Q: A lone tryptophan sits beside a run of helical glutamates in the binding site of this DUF309 domain-containing protein from Jeotgalibacillus. The binder is a nanobody, numbered sequentially rather than by an antibody scheme.

Target: MAVVHYPDAYVQFLVHFHGDRDYFECHEILEEYWKEHTDREKNSVWVGLIQLAVALYHHRRRNNKGAATMIRQSKQKITSFSPECEELALDSKDLIKLISEIEGAILTGSPYQSVVLPLTDSALIKVCKNECRRSGYTWGNDSNLSDPELIDRHKLRDRSEVISMRNQALLNRSKLNGGPERHE

Starting nanobody: QVQLVESGGGVVQAGGSLRLSCAASGSISNISLMAWYRQAPGNVRRLVAAIRRSERRINYEDSVRGRFTISRDNAENTVSLQMNSLKPEDTAIYYCNVGSFDMDTGDFLDSWGQGTQVTVSS

Predicted starting complex, target first:
């Protein structure tokens, strides 16, 4: 079932944000949409949502400096574009509160925790949950912290290079005779 | 900044093929989006195809779907556009574009090539 009133990119963003917690993919989806369907205006709700996903990506990686930079920028934009958040079925007050809680956790060095965005349209939530199910995700699941493609994707090259690097790493480990590189 | 060098344009008869190539050089190792745009005479610049580092995210303009194939080589920071079954309406200046949100600073990279002419004669 398609969501008639929301861009497909926004639905896919929500699915990745809550399904597989692929925040790197979240930012790529919205960046592409922003470049194609806006005047590339940096002061926008779309950039605020990109920055939120990137903040969580960094926090999950324990990059608190990067996370702090991004969450601060996200908070500013979501606050400035609260009406546009409401058009996207986000409760702007609850979203700002959530972002402030994420910011507080980053600044105090508290560990990353997965969050659920305060969506107000039950039809949108239903579409996103169905899409999660189709993709093999469960809406609201925690992040898979042991997947390097999820955690460190911006440092990895493309998928082919990641597979090649994993294969070479496995081969190198099988050749080692007790060096410290045997433990991961 | 990123420097873009385009090649492969030219004149071809309808039904023919061309391959465009664009090499990106510079300090950014995490170029997330590489794209080809085109601008026909009297028209605005429009997206032709875009490819992200993720192999699952390839977008095509409807009029080129099935005829054009975008690909990228992330080791060489190169994006290519294989154009098959060319039509006169494909005549345009083709521009390479790279864009990336800098995940550390929050800045946006948006770099364009100088363009390469593709002319399809009937």
């Amino acid at each position: 079932m398609a969501v008639v009133h929301y861009p497909d990119a926004y639905v896919q963003f929500l699915v990745h944000f809550h399904g597989d917690r692929d925040y790197f993919e979240c930012h790529e989806i919205l960046e592409e949409y922003w470049k194609e369907h806006t005047d590339r205006e940096k002061n926008s709700v779309w950039v605020g949502l990109i920055q939120l996903a990137v903040a969580l990506y960094h926090h999950r990686r324990r990059n608190n400096k990067g996370a702090a930079t991004m969450i601060r920028q996200s908070k500013q934009k979501i606050t400035s574009f609260s009406p546009e958040c409401e058009e996207l079925a986000l409760d702007s007050k609850d979203l700002i509160k959530l972002i402030s809680e994420i910011e507080g956790a980053i600044l105090t060095g508290s560990p990353y925790q997965s969050v659920v965005l305060p969506l107000t349209d039950s039809a949108l939530i239903k579409v996103c949950k169905n899409e999660c199910r189709r993709s093999g995700y469960t809406w609201g699941n925690d992040s898979n912290l042991s997947d390097p493609e999820l955690i460190d994707r911006h440092k990895l090259r493309d998928r082919s290079e990641v597979i090649s690097m994993r294969n070479q790493a496995l081969l190198n480990r099988s050749k080692l005779n007790g060096g410290p590189e045997r433990h991961e | 900044q990123v420097q873009l060098v385009e090649s492969g344009g030219g004149v071809v008869q309808a039904g023919g093929s061309l391959r465009l190539s664009c090499a990106a050089s510079g300090s950014i190792s995490n170029i997330s989006l590489m794209a080809w745009y085109r601008q026909a005479p009297g028209n605005v610049r429009r997206l032709v195809a875009a490819i992200r580092r993720s192999e699952r995210r390839i977008n095509y303009e409807d009029s080129v779907r099935g005829r054009f194939t975008i690909s990228r080589d992330n080791a060489e920071n190169t994006v290519s556009l294989q154009m098959n079954s060319l039509k006169p309406e494909d005549t345009a200046i083709y521009y390479c574009n790279v864009g990336s949100f800098d995940m550390d600073t929050g800045d946006f990279l948006d770099s364009w090539g100088q363009g390469t002419q593709v002319t399809v004669s009937s």

How do they meet?

A: The binder's CDR2 faces the glutamates, CDR3 lies against aromatic and aliphatic side chains, and the framework contributes too. All structures and outcomes here are model predictions, untested by experiment.

Q: The first trial is N97W, in CDR3, where Asn97 hydrogen-bonds to target Lys35. What happens?

A: It scores below the starting design, which remains the baseline. No reliable pose emerges; tryptophan may be too bulky for this polar contact.

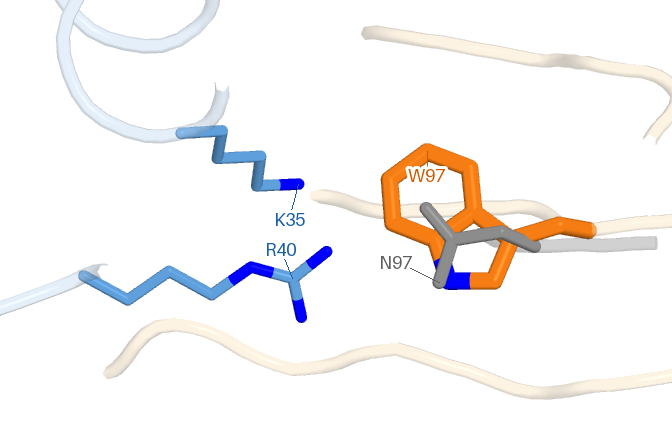
N97W near target Lys35 and Arg40, with the old side chain gray, the new one orange and target residues blue. These views use one predicted model apiece and draw its polar contacts as dashes; the description keeps to bonds found in a majority of the models.

Q: What about S100G+M103F, also in CDR3? Ser100 grazes target Glu31. Met103 rests on target Phe24, Val54, Tyr57 and His154, and its backbone bonds to His58.

A: Predicted binding is stronger, making this the baseline. Phe103 keeps the backbone bond and trades target His154 for packing against His27 and His58, while Gly100 only brushes the target. Binder Phe101 loses a backbone bond to target Glu31. A ring plausibly fills the aromatic pocket better, but neither swap is isolated.

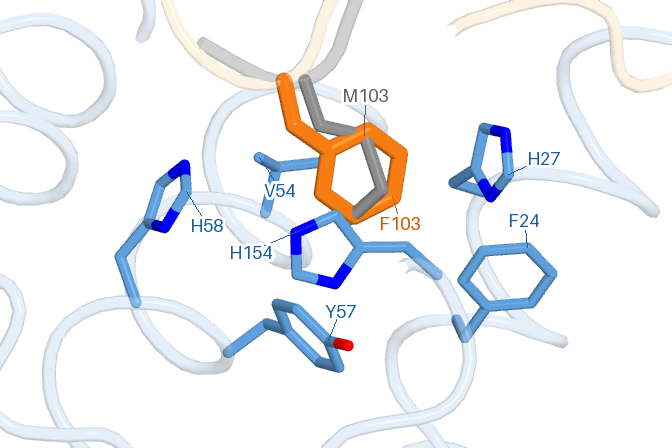
M103F among target Phe24, His27, Val54, Tyr57, His58 and His154.

Q: And I28T+R53S? Ile28 in CDR1 has no lasting contact, and Arg53 in CDR2 lies near target Arg157.

A: The pair is expected to help and is kept. The pose shifts, Ser53 hydrogen-bonds to target Glu28, and binder Ser32 and Leu33 gain packing. Thr28 stays out of contact, so relief of repulsion between the arginines, along with the new bonding, is the likelier cause.

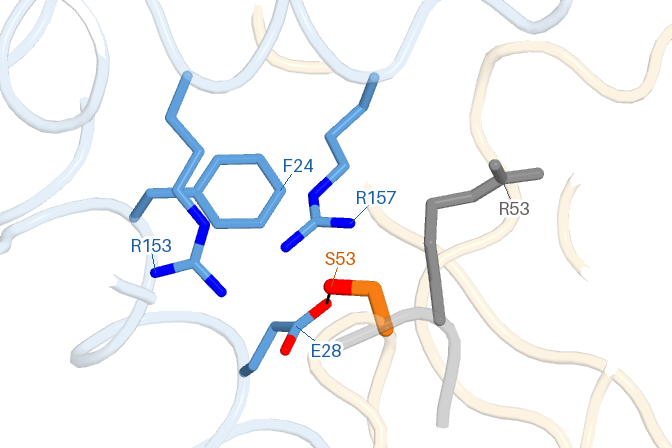
R53S with target Phe24, Glu28, Arg153 and Arg157.

Q: Ile31 in CDR1 has no steady partner. What does I31E do?

A: It scores far below the baseline, with no dependable pose. The added negative charge may be repelled by the target's glutamates.

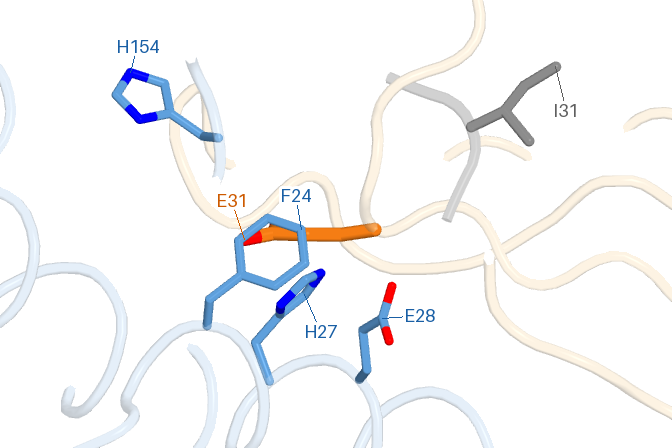
I31E overlaid on the earlier pose, with target Phe24, His27, Glu28 and His154.

Q: Asp110 in CDR3 lies against target Arg40 in a salt bridge. How does D110E fare?

A: Predicted binding is weaker. Glu110 bridges to both Lys35 and Arg40 of the target, but the pose shifts and binder Leu33 loses its packing. The longer side chain may fit less well despite the extra bridge.

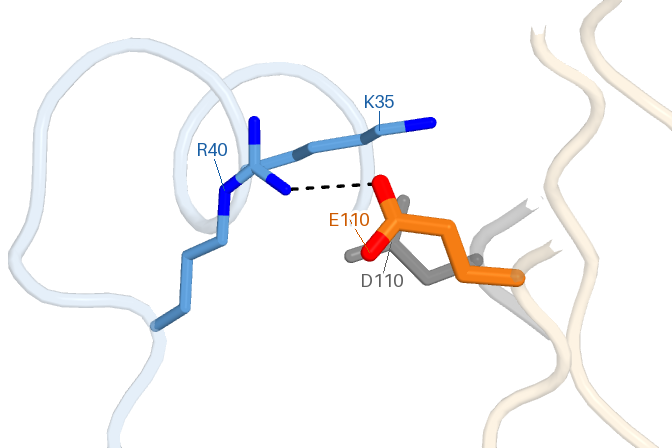
D110E with target Lys35 and Arg40.

Q: And D110H, replacing that same partner of target Arg40?

A: This is expected to hurt badly, and the binder cannot be placed with confidence. Histidine is mostly neutral, so it probably cannot sustain the salt bridge.

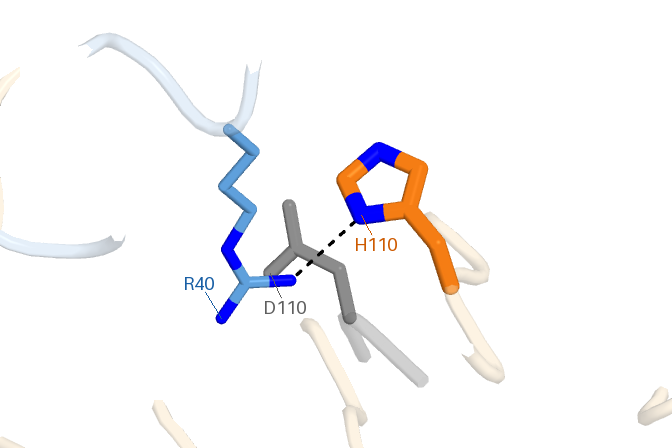
D110H with target Arg40.

Q: What of N30S+D110E? Asn30 in CDR1 has no stable contact, and Asp110 still pairs with target Arg40.

A: The combination scores below the baseline. Ser30 finds no partner, and Glu110 again reaches target Lys35 and Arg40. These contacts don't explain the loss, though it matches D110E alone.

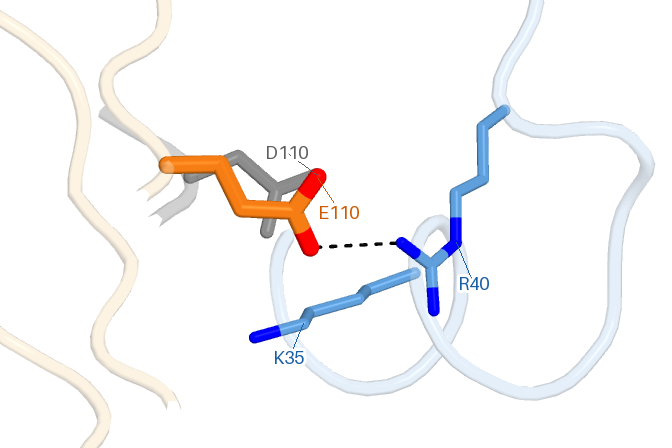
D110E beside target Lys35 and Arg40.

Q: Suppose the unengaged Ile31 and the salt-bridged Asp110 change together, as I31E+D110E?

A: Predicted binding is much weaker. In a shifted pose, binder Glu31 touches target Phe24 and Glu110 pairs with target Arg40. Some contacts appear elsewhere, but binder Ser32 and the Ser53 backbone let go of target Glu28. An acid at binder position 31 again seems poorly suited to this acidic surface.

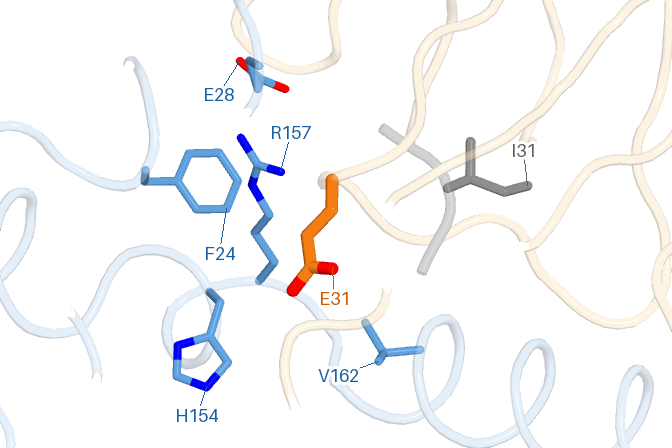
I31E with the old binder overlaid on the new pose, near target Phe24, Glu28, His154 and Arg157.

Q: Arg52 in CDR2 forms salt bridges with target Glu25 and Glu32 and leans on Glu28. What comes of R52S?

A: It scores above the baseline and replaces it. Ser52 hardly reaches target Glu28, but the pose shifts: binder Arg57 gains a bridge to that glutamate and packing on target Ile29, and binder Leu33 also meets Glu28. Perhaps the neighbouring arginines crowd each other, and one serves this patch better.

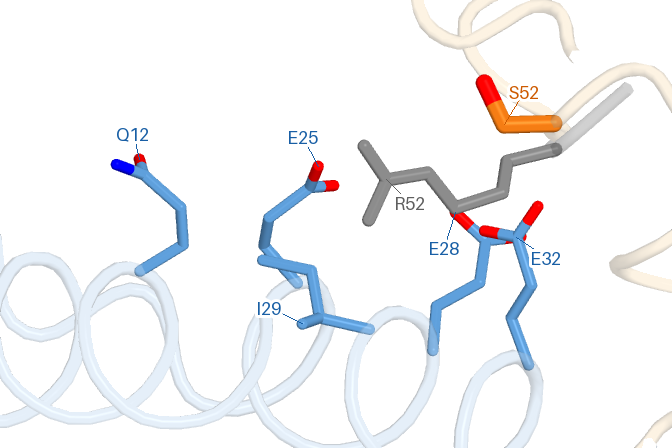
R52S with target Glu25, Glu28, Ile29 and Glu32.

Q: How about G100S+F103L? The Gly100 backbone now bonds to target Glu31, and Phe103 occupies the aromatic pocket.

A: Together they are expected to hurt considerably. Ser100 loses that bond, Leu103 gives up packing on target Tyr57 and His58 while gaining His154, and binder Leu33 and Arg57 lose contacts. Either glycine's flexibility or the ring could be what is missed.

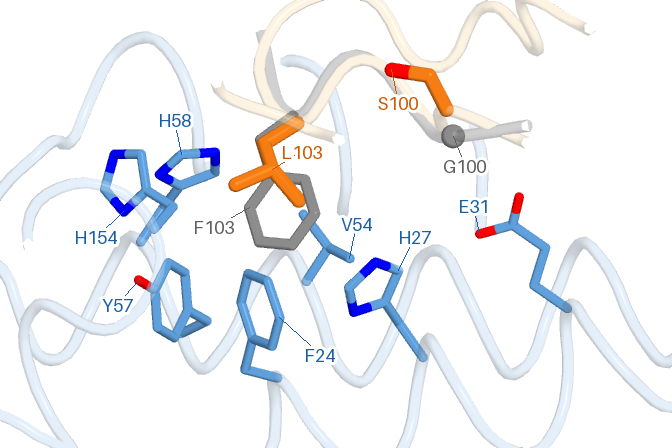
G100S+F103L with target Phe24, His27, Glu31, Val54, Tyr57 and His58.

Q: And S32K+R57K? Ser32 in CDR1 touches target Glu28. Arg57 in CDR2 bridges target Glu25, Glu28 and Glu32 and rests on Ile29.

A: The variant scores far below the baseline and has no trustworthy pose. Lysine may not span the glutamates as arginine's broad tip does, or may be too large at binder position 32. Adding positive charge is apparently not enough.

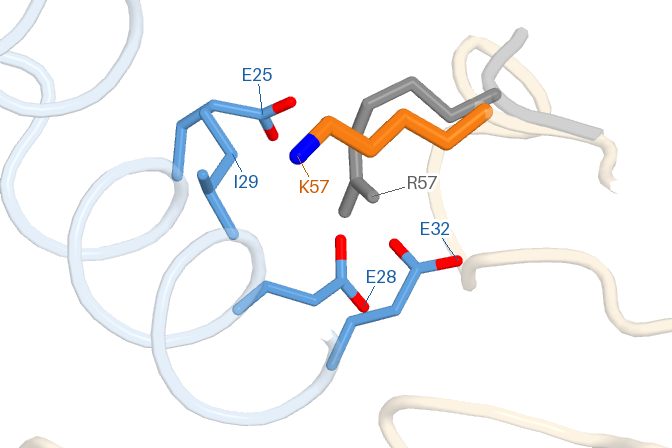
R57K overlaid on the earlier pose, with target Glu25, Glu28, Ile29 and Glu32.

Q: What does S54E+F103Y do? Ser54 in CDR2 skims target Arg159, while Phe103 contacts target Phe24, His27, Val54, Tyr57 and His58.

A: Predicted binding is stronger, and both swaps carry forward. Tyr103 keeps those contacts, hydrogen-bonds to target His27 and reaches His154. Glu54 forms a salt bridge with target Arg153, though close to Glu149. Binder Arg56 also ends up near that arginine, and Ser53 loses its backbone bond. The new polar contacts presumably outweigh these costs.

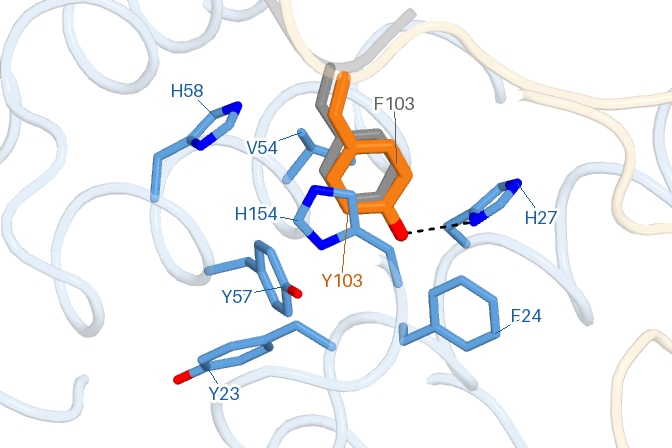
F103Y among target Tyr23, Phe24, His27, Val54, Tyr57, His58 and His154.

Q: What about S27D+G100S? Ser27 in CDR1 has no persistent contact, and Gly100 retains its backbone bond to target Glu31.

A: This pair is expected to hurt. Asp27 stays unengaged, Ser100 again loses the bond, and binder Phe108 parts from target Lys42. That points to glycine mattering, although G100S is never tried alone.

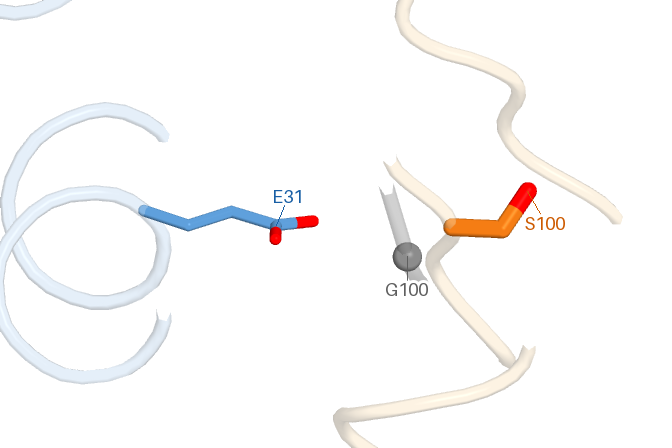
G100S with target Glu31.

Q: Tyr103 sits in the pocket, hydrogen-bonded to target His27. What follows from Y103F?

A: Predicted binding is weaker. Phe103 lacks that bond and the packing on target His154, although binder Ser53 regains its backbone bond. This trial isolates the hydroxyl, whose value likely lies in pairing with the histidine.

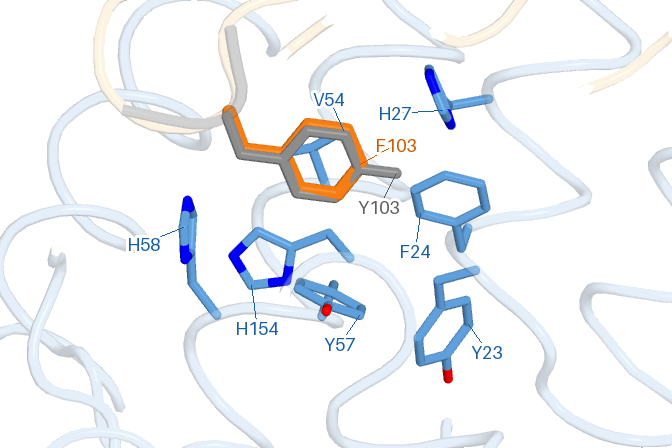
Y103F among target Tyr23, Phe24, His27, Val54, Tyr57, His58 and His154.

Q: And L33H+G106R? Leu33 in CDR1 lies against target Glu31 and Glu32, and Gly106 in CDR3 just brushes target Met70 and Gln73.

A: It scores far below the baseline, without a convincing pose. Lost leucine packing or arginine's bulk in the loop could be responsible; the trial cannot separate them.

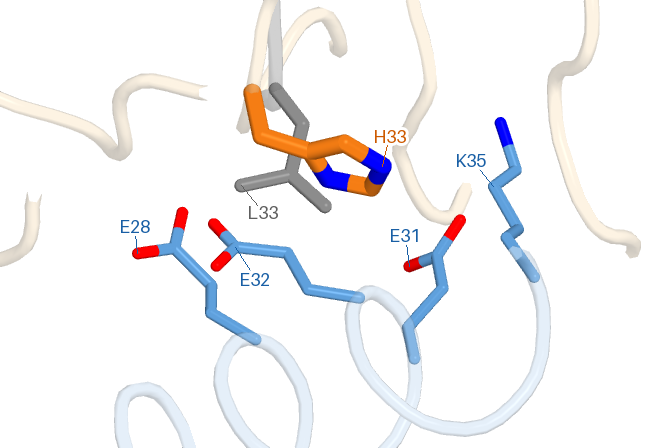
L33H with target Glu28, Glu31, Glu32 and Lys35.

Q: Which design comes out best overall?

A: The one carrying I28T+R52S+R53S+S54E+S100G+M103Y. It scores far above the start, with a confidently predicted interface.

Its sequence: QVQLVESGGGVVQAGGSLRLSCAASGSTSNISLMAWYRQAPGNVRRLVAAISSEERRINYEDSVRGRFTISRDNAENTVSLQMNSLKPEDTAIYYCNVGGFDYDTGDFLDSWGQGTQVTVSS

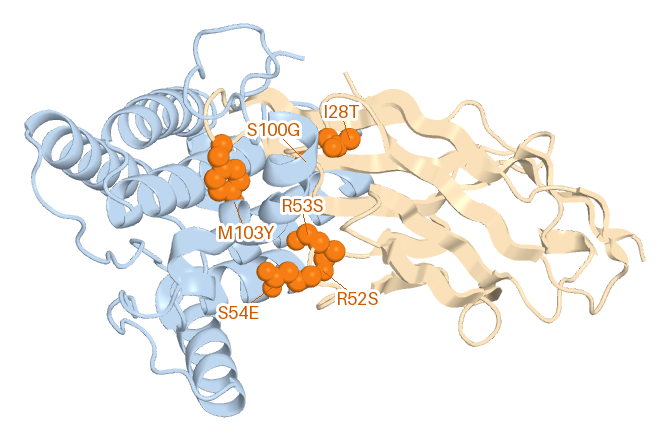
The final complex, with the target pale blue, the binder pale orange and side chains that differ from the start as orange spheres.

Q: So what does this target want from a binder?

A: In CDR3, the predictions favor tyrosine at 103, filling the aromatic pocket and bonding to target His27, and probably glycine at 100. They prefer the short polar Asn97 and Asp110 opposite target Lys35 and Arg40. Binder Phe101 and Phe108 supply hydrophobic packing, though neither is varied.

In CDR2, they favor Arg57 spanning the target's glutamates, with a small residue at 52. Ser53 and Glu54 appear to suit the nearby target arginines, but each arrives in a pair of swaps.

They disfavor an acid at binder position 31, tryptophan at 97, and glutamate or histidine at 110. Paired swaps also cast doubt on lysine at 32 or 57, histidine at 33, leucine at 103 and arginine at 106. In these models, where a charge sits and how well it fits seem to matter more than adding salt bridges.